The target was a putative pre-16S rRNA nuclease from Corynebacterium glutamicum: MKVSADTPGHDDPGPGRRLGLDVGTVRIGVAASDRDAKLAMPVETVPRETGFKGPDLADIDRLVAIVEEYNAVEVIVGLPTDLQGNGSASVKHAKEIAFRVRRRLTNAGKNIPVRLGDERLTTVVATQALRASGVSEKAGRKVIDQAAAVEILQTWLDARTRALEPQSTDTQDFDEKGNFPG

The starting design was a 71-residue minibinder: MSKLLYQINIAITILFNWKDFSPKEQENVKKLVKFFDEVLDTEEILKKFQKNSTLYLVLKKFKKIMKEVLK

The predicted pose of the binder on its target:
Amino acid sequence: MKVSADTPGHDDPGPGRRLGLDVGTVRIGVAASDRDAKLAMPVETVPRETGFKGPDLADIDRLVAIVEEYNAVEVIVGLPTDLQGNGSASVKHAKEIAFRVRRRLTNAGKNIPVRLGDERLTTVVATQALRASGVSEKAGRKVIDQAAAVEILQTWLDARTRALEPQSTDTQDFDEKGNFPG
Amino acid sequence: MSKLLYQINIAITILFNWKDFSPKEQENVKKLVKFFDEVLDTEEILKKFQKNSTLYLVLKKFKKIMKEVLK
């Protein structure tokens, strides 16, 4: 199964907030950035409802509403890989949500790119932090989802910033995307 | 993303959701935050970082959310 992520900074939509999504089978963690696209923060956890067939349900409706509420200019959906780096059933869920969100935004006349961002699951660290804070695993499930979304988005934002960073005369060239004007 | 930045973001995410925790868990989180607020001089810590760096902004947000929890 082919699995490929998008490149941060490539065809960049310019300044504005980004959303990050951690798509699970049961829940979707949501994060958003500041207007300068520098810092990812948690937003909420959305329960999954929409299947692979049939109409968009409340989860898709909510994600689109969050895009509108935050005036997001870009949405990054985490592309999970298994231990071998291969695609899995989770990849299909991520791609399905990305497709439905992209379709809804296009149908609303909005040119908001929906990207697939690379993801490595870090549940162990989040679980350890929850235990240290006295929060049960049950109460912390939404925290884990949101922390994953923050990680997905922050990784994208950091890579985007590097790709768009201006060059000094003593520094080597960026790749083809390094000349984004400020 | 640095390990420190990631750990602070996890902490922020826990605090962001604190009102959705059980009353006992809310009490535990509030006690932890109160302890850190009393022990750490977060304003002095913030002065040591470059303004508007990512870490500065994360720490500023962390300080703000701790204050919200303690209200």

The site comprised the target's helices and loops from Thr122 to Asp158 and a neighboring stretch from Lys38 to Glu44, mostly strand. The binder's first helix made most of the contacts, helped by its second and third. All structures and outcomes here were computed, with no experimental confirmation. Each mutant was built from and compared with the reference, the best design up to that point.

## Mutant 1: positions 13 and 16

Applied together to the starting binder, Thr13 to Ile and Phe16 to His were predicted to be severely detrimental to binding. In the first helix, Thr13 had nestled among the target's Pro42, Val143, Gln146 and Ala147, while Phe16 lay against its Pro42 and Val43. The mutant could not be placed reliably on the target, and the pairing left either substitution a suspect. Both were discarded.

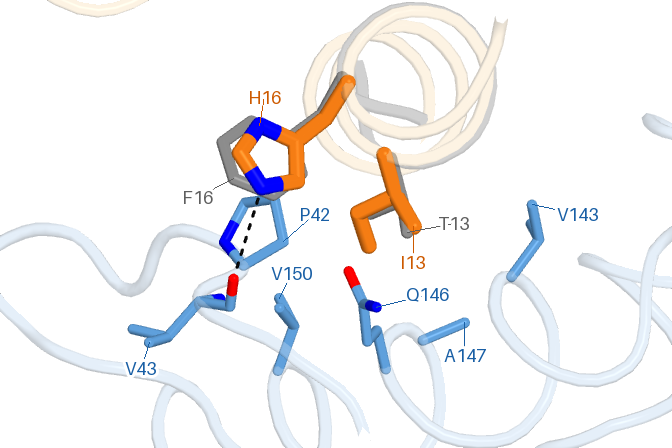
Thr13 to Ile and Phe16 to His near the target's Pro42, Val43 and Gln146, with old side chains gray, new ones orange and target residues blue. Each close-up shows one of several predicted models, with close polar atoms joined by dashes; the text follows the consensus of the predictions, so the two can differ.

## Mutant 2: positions 6 and 10

Applied to the reference, Tyr6 to Leu and Ile10 to Val favored predicted binding. Leu6 retained contact with the target's Thr122 and Val125 but gave up tyrosine's hydrogen bonds to Thr122 and its contact with Glu151. Val10 kept the target's Ala126 and lost Val125. Elsewhere, binder Phe21 reached the target's Ala139. Smaller side chains may have let the first helix settle better, though neither could be credited alone. Both were carried forward.

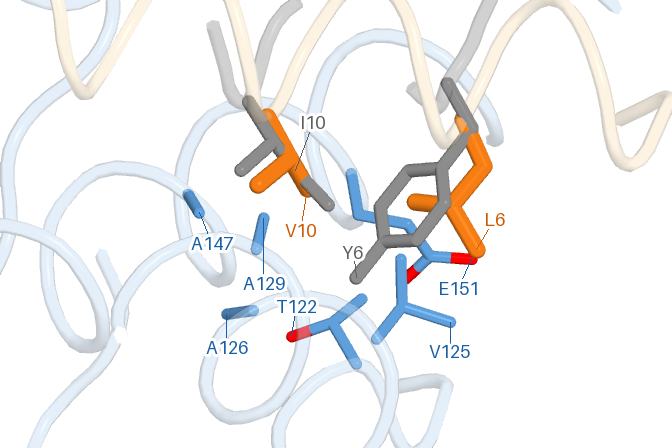
Tyr6 to Leu and Ile10 to Val beside the target's Thr122, Val125 and Ala126.

## Mutant 3: position 20

The modelled effect of Asp20 to Lys was to reduce binding sharply. Asp20, in the first helix, had formed a salt bridge with the target's Lys142. No dependable complex emerged, plausibly because two positive charges now faced each other. Asp20 stayed.

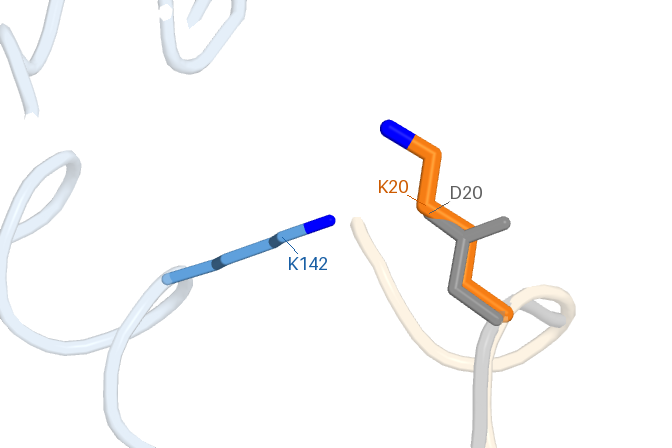
Asp20 to Lys opposite the target's Lys142.

## Mutant 4: position 5

When Leu5 was changed to Lys, predicted binding went up. Leucine, early in the first helix, had made no consistent target contact, whereas lysine formed a salt bridge with the target's Asp158. That charge pairing probably outweighed small contact losses at binder Ile14 and Asp20, and binder Ile12 and Phe16 also gained contacts. This mutant became the reference.

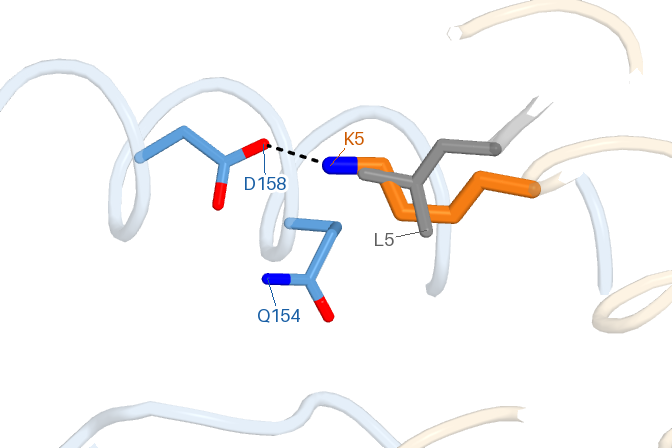
Leu5 to Lys near the target's Gln154 and Asp158.

## Mutant 5: positions 16 and 32

With Phe16 to His and Leu32 to Phe, affinity was estimated to be higher than that of the reference. His16 lost the target's Gln146 but stayed against Pro42 and Val43, and hydrogen-bonded to the Val43 backbone. In the second helix, Leu32 had touched only the target's Ser133, while Phe32 also covered Ala129 and Ala132. Binder Val29 gained a backbone-to-backbone hydrogen bond with Ser133.

Either substitution could have helped, and both were kept. The tolerance of His16 here pointed to Ile13 as the likelier problem in mutant 1.

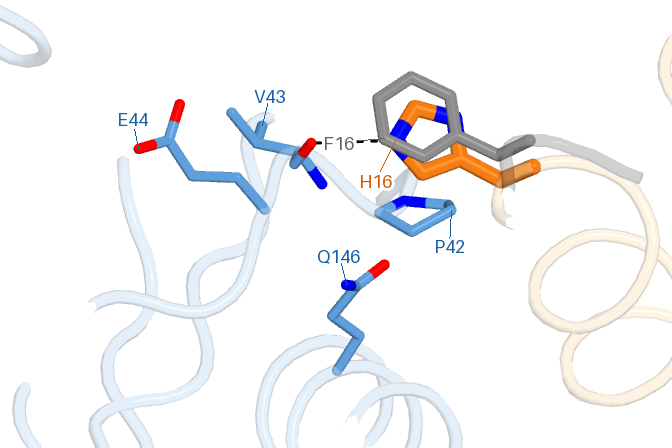
Phe16 to His beside the target's Pro42, Val43, Glu44 and Gln146.

## Mutant 6: position 20

Given Asp20 to Gln, predicted binding dropped. Glutamine only grazed the target's Lys142, and the salt bridge was gone. A neutral side chain cost less than lysine had, suggesting that charge mattered here. Asp20 was retained.

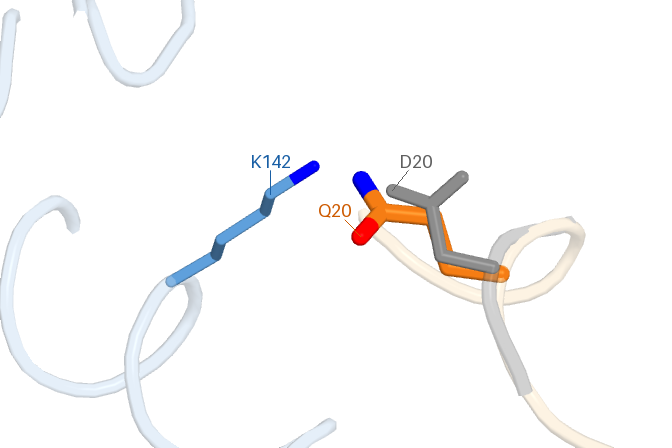
Asp20 to Gln next to the target's Lys142.

## Mutant 7: position 25

Glu25 to Arg was predicted to be highly detrimental to binding. From the second helix, Glu25 had leaned on the target's Val135 and hydrogen-bonded to both the backbone and side chain of Ser136. The mutant had no trustworthy bound position, perhaps because arginine donates hydrogen bonds and could not replace a carboxylate that accepts them. It was set aside.

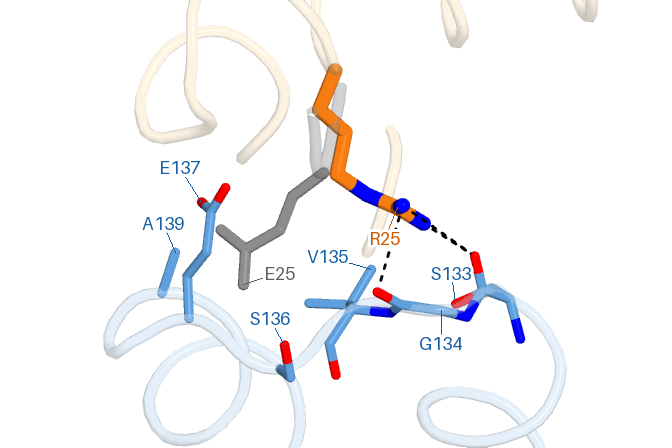
Glu25 to Arg by the target's Val135 and Ser136.

## Mutant 8: position 32

Applied to the reference, Phe32 to Trp was binding-neutral in the prediction. Tryptophan covered the same target residues, Ala129, Ala132 and Ser133. This patch of small side chains apparently had room for a larger ring but nothing more to offer it. Phe32 remained.

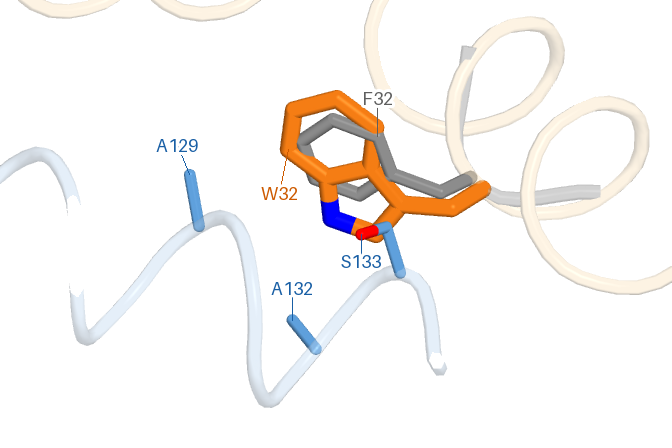
Phe32 to Trp over the target's Ala129, Ala132 and Ser133.

## Mutant 9: position 13

What Thr13 to Tyr did to predicted binding was to reduce it greatly. Threonine had fitted among the target's Pro42, Val143, Gln146 and Ala147, and with tyrosine the binder's placement became uncertain. Together with the earlier Ile13 mutant, this suggested a pocket with little spare room. Thr13 was kept.

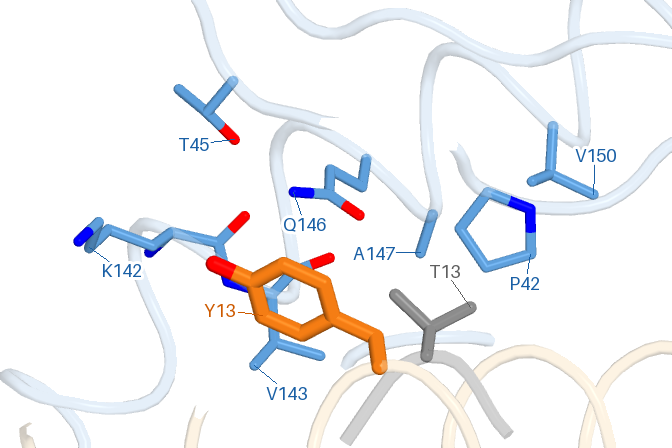
Thr13 to Tyr among the target's Pro42, Val143, Gln146 and Ala147.

## Mutant 10: positions 5 and 32

When Lys5 went to Glu and Phe32 to Leu, computed binding went down. Lys5 had touched the target's Gln154 and paired with Asp158, but Glu5 brought a like charge close to that aspartate. Leu32 reached only the target's Ser133, and binder Val29 lost its backbone hydrogen bond. Repulsion and reduced coverage were both plausible causes, and neither substitution was adopted.

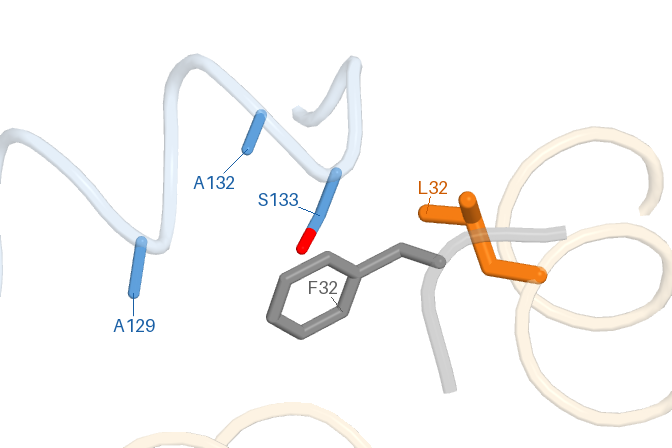
Phe32 to Leu over the target's Ala129, Ala132 and Ser133.

## Mutant 11: position 10

The Val10 to Phe mutant's affinity was estimated to be lower than that of the reference. The ring reached beyond the target's Ala126 to Ala129, Leu130, Val143 and Ala147, yet binder Ile14 and Phe32 both lost Ala129. It may have crowded its neighbors, a reminder that more contact need not mean a better fit. Val10 stayed.

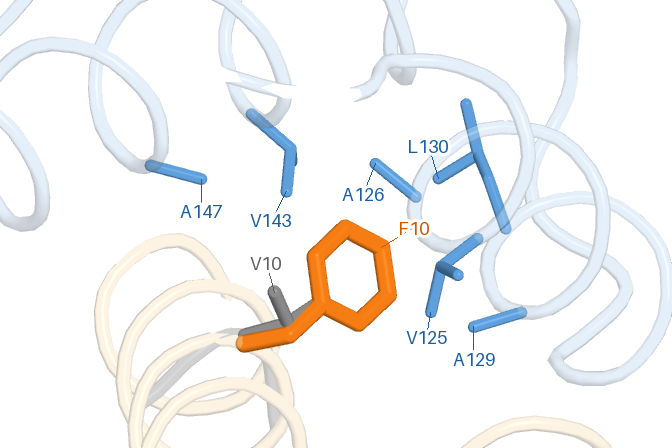
Val10 to Phe amid the target's Ala126, Ala129, Leu130, Val143 and Ala147.

## Mutant 12: position 25

Given Glu25 to Lys, predicted binding fell steeply. As with arginine, no convincing complex formed. Both replacements were positive and unable to accept hydrogen bonds from the target's Ser136, so that loop seemed to need an acceptor. Glu25 was retained.

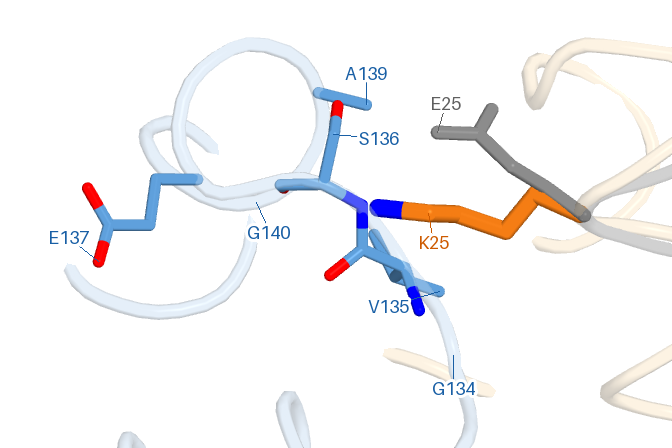
Glu25 to Lys, laid onto the reference's pose, near the target's Val135 and Ser136.

## Mutant 13: position 9

Asn9 to Leu was predicted to be beneficial for binding. In the first helix, asparagine had rested on the target's Val150 without hydrogen-bonding to the target. Leucine kept that contact and added Gln154, while binder Leu6 reached the target's Glu151. A nonpolar side chain probably suited the valine surface better. This mutant became the reference.

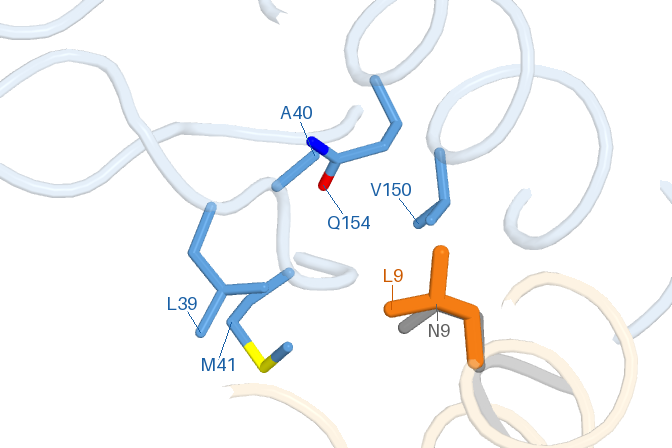
Asn9 to Leu beside the target's Val150 and Gln154.

## Mutant 14: position 18

Trp18 to Lys was essentially neutral for modelled binding. Neither side chain engaged the target steadily from this first-helix position, which probably explained the indifference. Binder Gln7 gained the target's Val125, while Leu6 lost contact with the target's Thr122. The reference was unchanged.

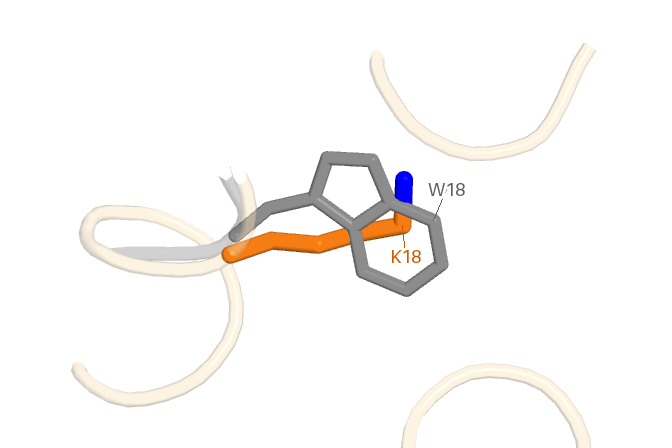
Trp18 to Lys, with no target residue close enough to be drawn.

## Mutant 15: position 54

Thr54 to Val did essentially nothing to predicted binding. From the third helix, both side chains merely brushed the target's Lys38, Gln154 and Asp158, so trading a hydroxyl for a methyl presumably mattered little. Binder Leu6 again slipped off the target's Thr122. Thr54 stayed.

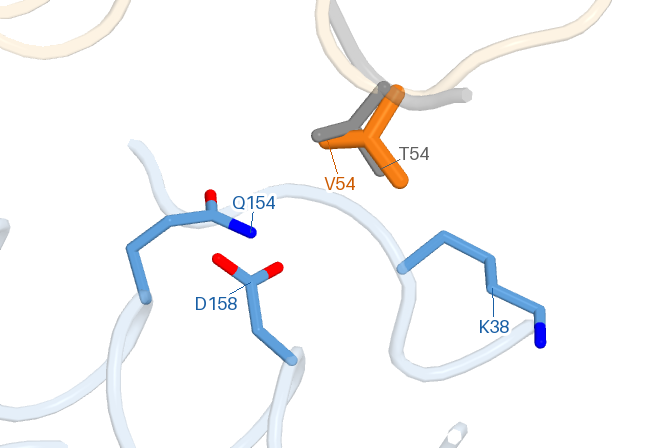
Thr54 to Val near the target's Lys38, Gln154 and Asp158.

## The final design and the target's preferences

The best design was mutant 13, carrying Lys5, Leu6, Leu9, Val10, His16 and Phe32. It had a confidently modelled interface and was predicted to bind far better than the start.

Its sequence was: MSKLKLQILVAITILHNWKDFSPKEQENVKKFVKFFDEVLDTEEILKKFQKNSTLYLVLKKFKKIMKEVLK

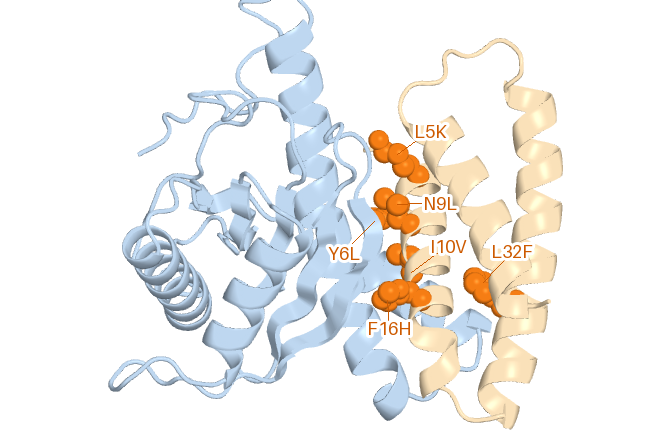
The final complex, with the target pale blue, the binder pale orange and side chains that differ from the start as orange spheres.

Along the binder's first helix, the predictions favored modest nonpolar side chains at positions 6, 9 and 10, a compact threonine at 13, and histidine at 16 beside the target's Val43 backbone. In the second helix, they favored an aromatic ring at 32 over the target's Ala129 and Ala132. The gains at 6, 10, 16 and 32 were seen only in pairs.

The preferred polar anchors were Lys5 facing the target's Asp158, Glu25 at its Ser136 loop, and Asp20 near its Lys142, although that last salt bridge did not appear in the final model. Positions 18 and 54 were indifferent to the substitutions tried. The predictions argued against bulk at 10 and 13, positive charge at 20 and 25, a neutral amide at 20, and probably negative charge at 5.